# Editing a minibinder against a KilA-N domain protein

The binder covers a patch of helices, loops and short strands on a KilA-N domain-containing protein from Halopseudomonas, where nonpolar side chains lie among polar and positively charged ones. It has 87 residues and docks mainly through its second and third helices.

Target sequence: MTNTNIITRDYNGNVFHFREDGYFNMTKATKAFGKQLINFWSNVSTTEYILELAAAVDTHWNPNVFSNRLERVQAARSLLTNSFQGRAGGTWGHPKLAVFFARWLDIKFAVFCDMVIDDILNKKAELTITKPEESAVMASL

Starting binder: DFSSPSSMKDALSELIKKAQGAKDEAGLDEIFVKFKDIIYEAKEEARENGNEEFEEFLDGLEDTATSLYDAFQAEVEAKEKAAELSQ

Predicted starting complex, target first:
Amino acid sequence: MTNTNIITRDYNGNVFHFREDGYFNMTKATKAFGKQLINFWSNVSTTEYILELAAAVDTHWNPNVFSNRLERVQAARSLLTNSFQGRAGGTWGHPKLAVFFARWLDIKFAVFCDMVIDDILNKKAELTITKPEESAVMASL
Amino acid sequence: DFSSPSSMKDALSELIKKAQGAKDEAGLDEIFVKFKDIIYEAKEEARENGNEEFEEFLDGLEDTATSLYDAFQAEVEAKEKAAELSQ
């Protein structure tokens, strides 16, 4: 019914939240490092990055439907995040945003996040792999 | 319209109304990020037009927004803590 199972990982005594699709809780991560997420979004490097990332991850991205840069930036941010209220609440960021965001927080944390997301996605790929030897045997019969 | 002090003061009033209704930090962040987007674009336009007076006004408005965010963030933390204790 919900499309999310929450995966938790400990880093330096704090619990960080990921989804099975690699989305991660930016709000909780930012709070753990004593920073403010609004400062991440306000950086020019962030706005430049999310405009490029929106174009890279969404084949229907069309910047020409927006009247100005303000609307394009807000649309790109909306595309790359999901915000929820309640106990699963916070701003959840797209997996391809994670390392860029985490480097803004802390370089060691960025390495940790990259490894966690990679582990999550590799386990998902393992669950879908068909054995090649069985396929080759079947074809030879 | 974000080209004048009057229009930006109106935008600030709307920011405050929305922030008063925020229930958690994610909602507060979304409200304030959109306002900071507007300030950035207004400052770029003021700079392009050589409007130093308006650019200086916008610098002050950005400082005001920072102070407001800190105050509302503290209120939201208190609301979240109070909700936990009522269980």
């Amino acid at each position: 019914m919900t499309n999310t199972n929450i995966i938790t990982r400990d880093y330096n005594g704090n619990v960080f939240h990921f989804r099975e699709d690699g989305y991660f809780n930016m709000t909780k991560a930012t709070k753990a490092f004593g920073k403010q997420l609004i400062n991440f979004w306000s950086n020019v490097s962030t706005t430049e990055y999310i405009l490029e990332l929106a174009a890279a991850v969404d084949t229907h991205w069309n910047p020409n439907v927006f009247s100005n840069r303000l609307e394009r930036v807000q649309a790109a941010r909306s595309l790359l995040t999901n915000s929820f209220q309640g106990r699963a609440g916070g701003t959840w960021g797209h997996p391809k945003l994670a390392v860029f965001f985490a480097r803004w927080l802390d370089i060691k944390f960025a390495v940790f996040c990259d490894m966690v997301i990679d582990d999550i996605l590799n386990k998902k790929a393992e669950l879908t792999i068909t054995k090649p030897e069985e396929s080759a045997v079947m074809a030879s019969l | 319209d974000f080209s004048s002090p009057s229009s930006m003061k109106d935008a600030l009033s709307e920011l405050i109304k929305k922030a008063q209704g925020a229930k958690d930090e994610a909602g507060l962040d979304e409200i304030f990020v959109k306002f900071k987007d507007i300030i950035y674009e207004a400052k770029e336009e003021a700079r392009e037009n050589g409007n130093e007076e308006f650019e200086e006004f916008l610098d002050g408005l950005e400082d005001t927004a920072t102070s407001l965010y800190d105050a509302f963030q503290a209120e939201v933390e208190a609301k979240e803590k109070a909700a936990e204790l009522s269980q």

Every structure and outcome here is computed, and nothing has been measured. Each variant is made from, and compared with, the template, meaning the best design so far. Residues belong to the binder unless marked as the target's.

## Variant 1

Problem: V33 rests on target I38, W41 and R77, K34 grazes target Q74 and R77, E41 pairs with target R69, and Y69 lies against target Q36 and I38. What does V33→T + K34→N + E41→Y + Y69→T do?

Solution: Computed binding goes down sharply, and no reliable pose emerges. Both threonines reduce the nonpolar surface facing target I38, a plausible cause.

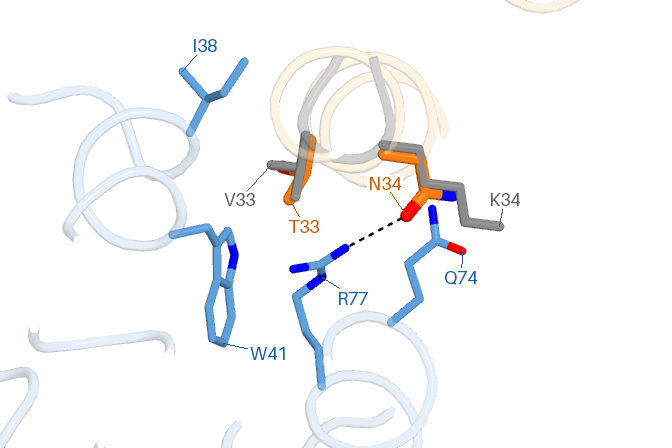
V33→T and K34→N near target I38, W41, Q74 and R77, with old side chains gray, new ones orange and target residues blue. Only one of the repeated predictions is pictured each time, with dashes for its possible hydrogen bonds; the discussion ignores those that don't recur across predictions.

## Variant 2

Problem: A26 touches target G90 and Y40 touches target V44. With K34 and E41 placed as before, how does A26→S + K34→N + Y40→S + E41→K fare?

Solution: It ranks far worse, with its placement uncertain. Lysine probably turns the attraction to target R69 into repulsion, while serine gives up a ring's packing.

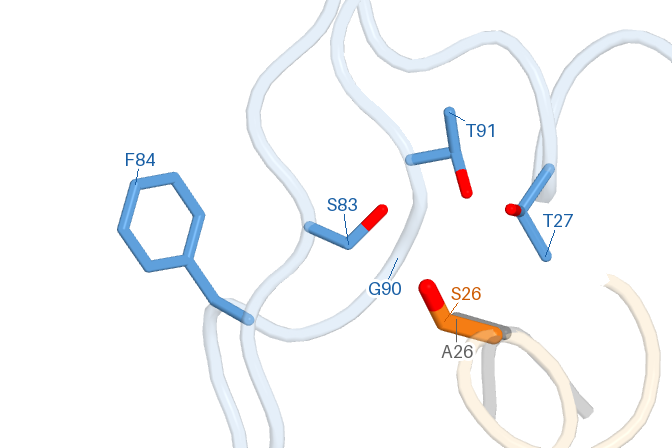
A26→S, laid onto the template's pose, near target S83, F84 and G90.

## Variant 3

Problem: E25 and E41 form salt bridges with target K31 and R69, and V33 and K34 lie by target R77. What follows from E25→G + V33→I + K34→L + E41→R?

Solution: Predicted affinity decreases greatly, and docking is unresolved. Removing both acids may be responsible, and glycine can also loosen a helix.

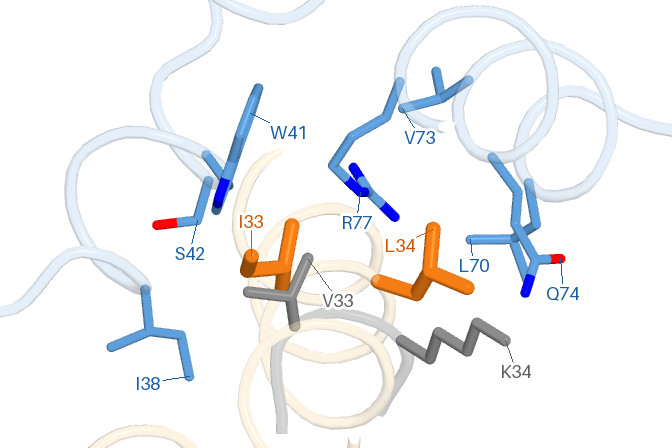
V33→I and K34→L near target I38, W41, Q74 and R77.

## Variant 4

Problem: D37 and E41 flank target L70 and pair with target R77 and R69, respectively. K34 grazes the surface, and T66 has no steady partner. How does K34→N + D37→L + E41→F + T66→Q compare?

Solution: It is predicted to improve binding and becomes the template. L37 meets target S42, V73 and Q74, and F41 covers target R69, L70 and V73. N34 hydrogen-bonds to target Q74 and R77, and Q66 to target Q36, while E30 now pairs with target R77. Burying nonpolar surface likely outweighs the lost salt bridges, though no edit is isolated.

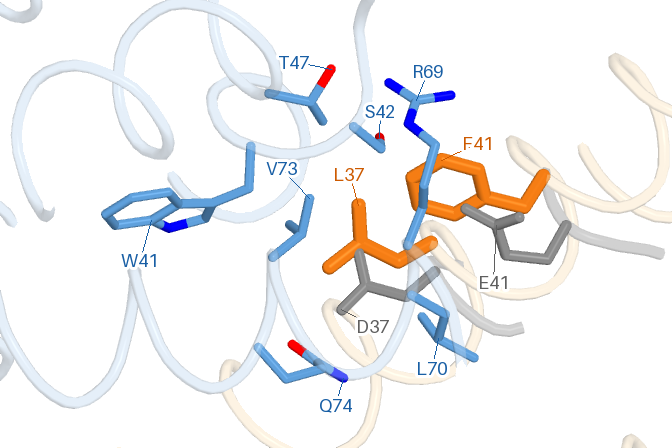
D37→L and E41→F near target S42, R69, L70 and V73.

## Variant 5

Problem: D24, K36 and Q66 hydrogen-bond to target Q85, N39 and Q36, respectively, and L37 touches target V73. What comes of D24→R + K36→T + L37→T + Q66→Y?

Solution: The set is computed to be strongly unfavorable and yields no dependable pose. Threonine may be too short and polar to replace L37, and the hydrogen bonds are also at risk.

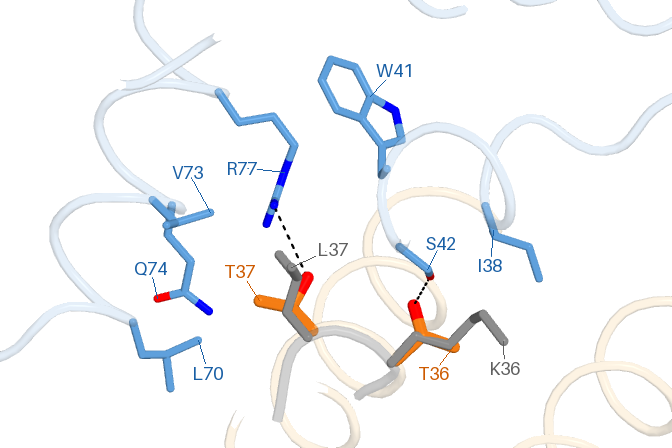
L37→T and K36→T near target I38, S42 and V73.

## Variant 6

Problem: E30 pairs with target R77, K36 and Y69 touch target I38, and Q66 bonds to target Q36. Where does E30→A + K36→R + Q66→I + Y69→V rank?

Solution: Far worse than the template, with no trustworthy placement. Alanine and isoleucine cannot make the old polar links, and valine lacks tyrosine's reach, so several losses may add up.

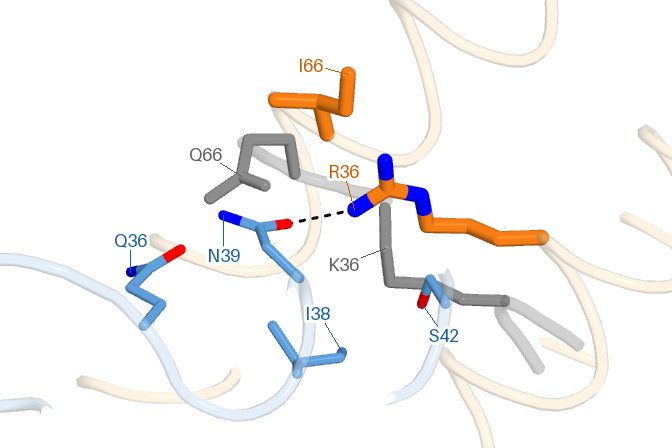
K36→R and Q66→I near target Q36, I38 and N39.

## Variant 7

Problem: L37 touches target V73, Y40 hydrogen-bonds to the backbone of target V44, Q66 bonds to target Q36, and A11 has no steady partner. What does A11→I + L37→D + Y40→F + Q66→T do?

Solution: It is predicted to impair binding severely. D37 takes over the salt bridge to target R77 from E30, but neither it nor F41 reaches target V73. F40 and T66 lose their predecessors' hydrogen bonds. The regained bridge apparently cannot repay these losses.

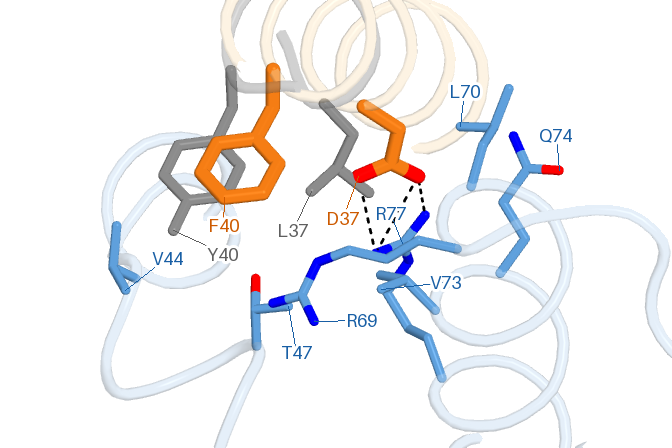
L37→D and Y40→F near target V44, L70, V73 and R77.

## Variant 8

Problem: A26 touches target G90, E30 pairs with target R77, K36 bonds to target N39, and E77 grazes target K31. How does A26→I + E30→D + K36→I + E77→R fare?

Solution: Computed binding is about level, and the template stays. I26 extends to target S83 and F84, D30 keeps the salt bridge, and I36 moves to target S42. The added packing may be offset by placing the binder's R77 near the like-charged target K31, which E25 no longer pairs with.

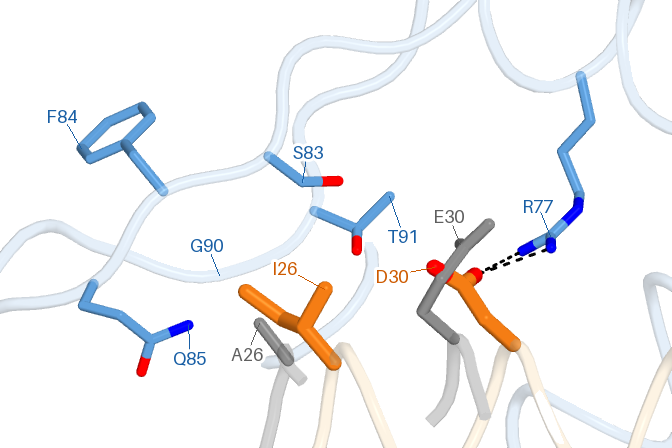
A26→I and E30→D near target R77, S83, F84 and G90.

## Variant 9

Problem: E30, K36 and E77 again face target R77, N39 and K31, respectively. What about E30→N + K36→V + E77→R?

Solution: Predicted affinity is essentially unchanged, so the template stands. N30 hydrogen-bonds to target R77 and S83, V36 touches target S42, and the new arginine approaches target K31. A neutral polar partner for target R77 seems acceptable here, and K36 appears replaceable.

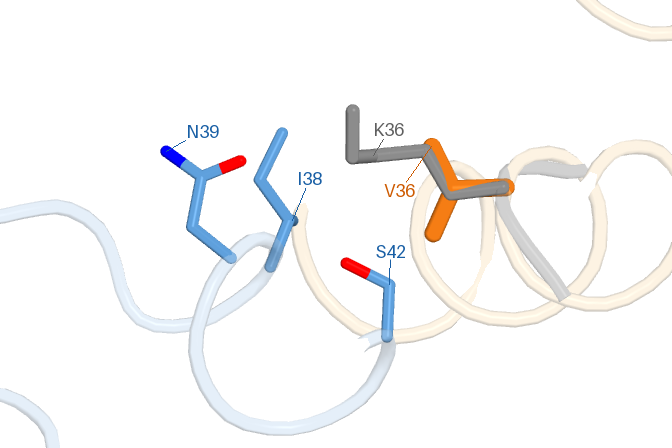
K36→V near target I38, N39 and S42.

## Variant 10

Problem: F2 grazes target L70, E25 pairs with target K31, and F32 leans on target I38. What results from F2→N + E25→D + F32→N?

Solution: Computed binding drops steeply, leaving the pose undetermined. These modest contacts hardly explain so large a fall, though the phenylalanines might also support the binder's fold.

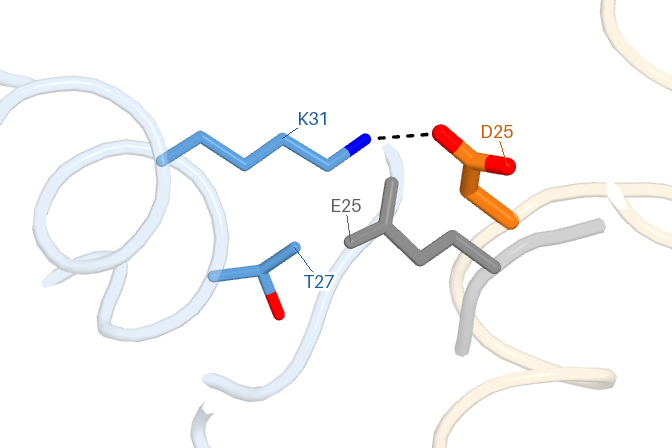
E25→D near target T27 and K31.

## Variant 11

Problem: E25 pairs with target K31, K36 and Y69 touch target I38, and F41 covers target R69, L70 and V73. How does E25→Q + K36→M + F41→R + Y69→F compare?

Solution: It ranks much worse. F69 keeps tyrosine's packing, but Q25 and R41 find no steady partner and M36 only brushes target S42. L37 loses target V73, and Y40 its backbone bond. The likeliest cause is a positive charge replacing the ring beside target R69.

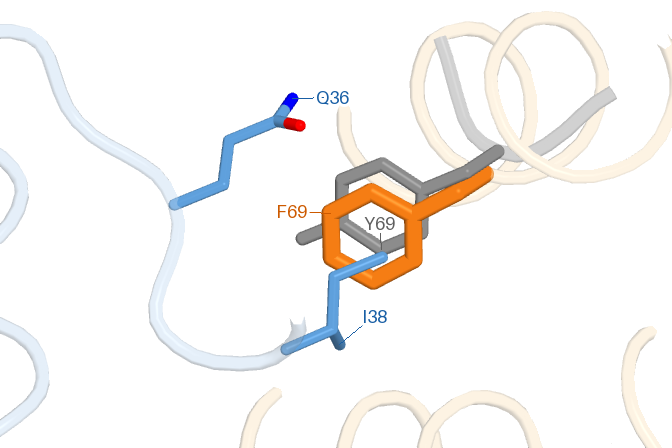
Y69→F near target Q36 and I38.

## Variant 12

Problem: V33, K36 and Y69 all touch target I38, while Y40 lies along target S42 to V44. What does V33→T + K36→G + Y40→M + Y69→V do?

Solution: Predicted affinity decreases. M40 reaches target T47 but forgoes the backbone bond, and T33 keeps target W41 and R77. T33, G36 and V69 all miss target I38, as does D29, and uncovering that nonpolar side chain probably costs binding energy.

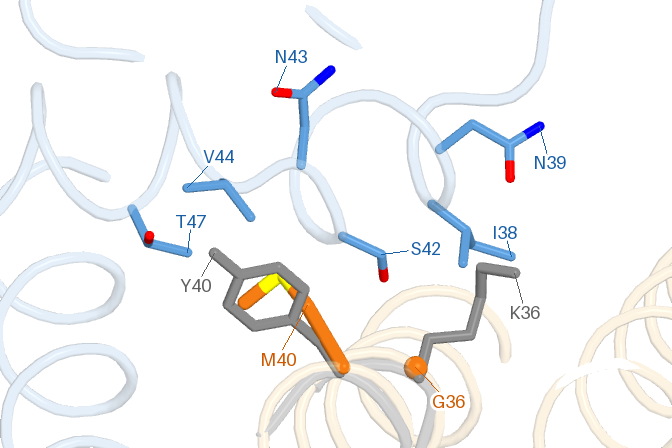
Y40→M and K36→G near target I38, S42, V44 and T47.

## Variant 13

Problem: E25 and E30 pair with target K31 and R77, and V33 rests on target I38, W41 and R77. What follows from E25→Q + E30→D + V33→I?

Solution: Computed binding goes up, making this the template. Q25 settles against target T27, D30 keeps the salt bridge, and I33 keeps valine's partners. F2 and the binder's I38 now lean on target L70, though N34 loses its bond to target Q74. Isoleucine may fill its site better, but each edit has also appeared in a variant that brought no gain, so credit belongs to the set.

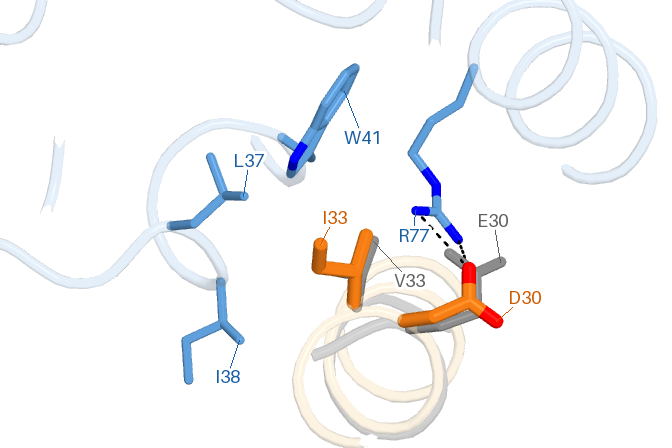
V33→I and E30→D near target I38, W41 and R77.

## Variant 14

Problem: D29 and I33 touch target I38, and F41 spans target R69, L70 and V73. How does D29→K + I33→V + F41→V fare?

Solution: It is computed to be highly unfavorable, with no credible pose. Earlier templates accommodate V33, so the charge reversal at 29 or the lost ring at 41 is the likelier cause.

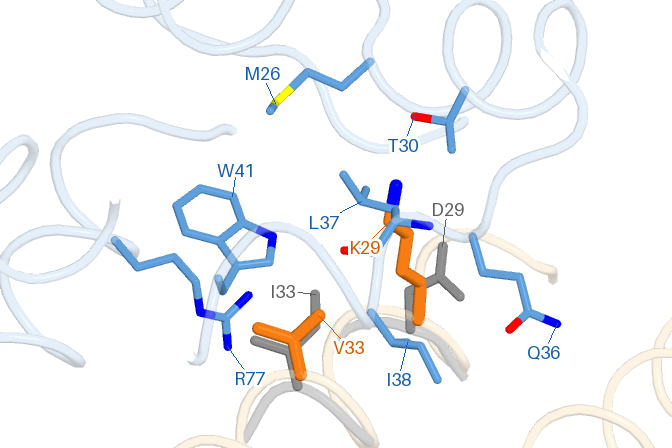
I33→V and D29→K, laid onto the template's pose, near target I38, W41 and R77.

## Variant 15

Problem: A26 touches target G90, F32 grazes target I38, I33 sits against target I38, W41 and R77, and F41 covers target L70. What comes of A26→E + F32→A + I33→R + F41→L?

Solution: Predicted affinity decreases drastically, and the binder cannot be placed reliably. Arginine would crowd a largely nonpolar site beside target R77, which could mask any effect of leucine at 41.

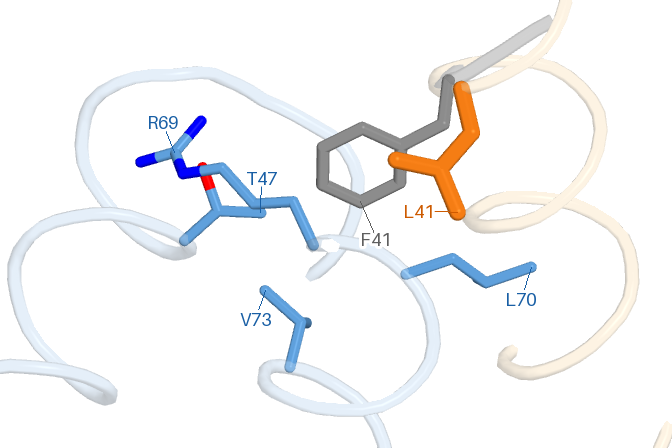
F41→L, laid onto the template's pose, near target R69, L70 and V73.

## Variant 16

Problem: N34 bonds to target R77, F41 touches target R69, L70 and V73, and E84 has no steady partner. Where does N34→Y + F41→Y + E84→Y rank?

Solution: It ranks far worse. Y34 trades the hydrogen bond for contact with target L70, and Y84 stays unengaged. Y41 bonds to target R69 and keeps target L70, but neither it nor L37 touches target V73. The extra bulk and hydroxyl may shift the helix off that spot.

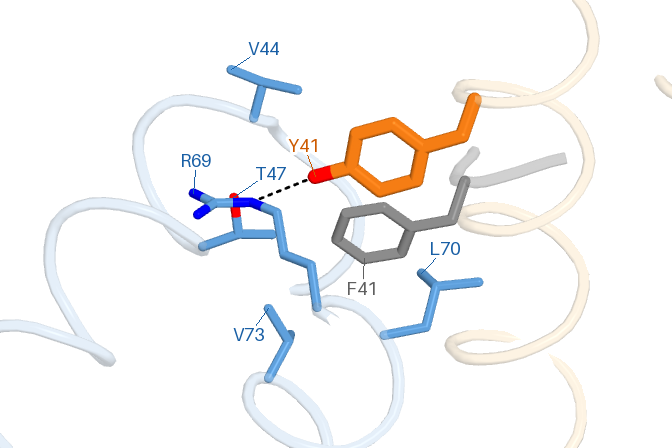
F41→Y near target R69, L70 and V73.

## What this target wants

The best design is variant 13, which also carries the edits of variant 4. It ranks far better than the start, and its interface is predicted with confidence.

Final binder: DFSSPSSMKDALSELIKKAQGAKDQAGLDDIFINFKLIIYFAKEEARENGNEEFEEFLDGLEDTAQSLYDAFQAEVEAKEKAAELSQ

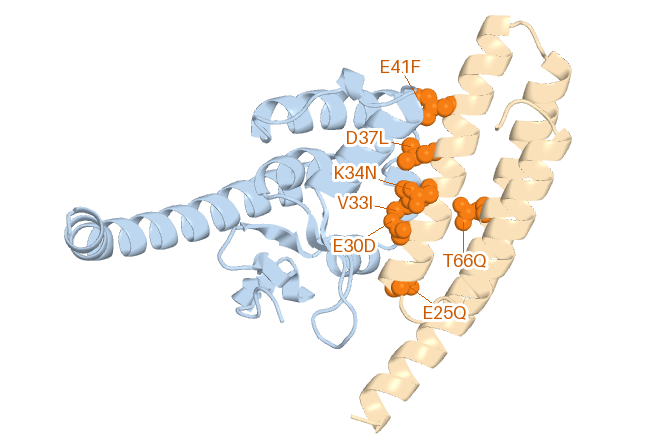
The whole final complex, with the target pale blue, the binder pale orange and side chains that differ from the start as orange spheres.

Because edits come in groups, advice on single positions is inference. The predictions favor a nonpolar stripe along the second helix: isoleucine or valine at 33 against target I38 and W41, leucine at 37 against target V73, and phenylalanine at 41 over target R69, L70 and V73. A ring at 69 helps cover target I38.

Around this stripe they favor polar partners: an acid or asparagine at 30 and asparagine at 34 for target R77, tyrosine at 40 for the backbone of target V44, and Q66 and D70 for target Q36. Positions 25, 26 and 36 appear more accommodating.

The predictions argue against positive charges at 29, 33 and 41, small or polar replacements in the stripe, and combinations that uncover target I38 or leave target V73 untouched.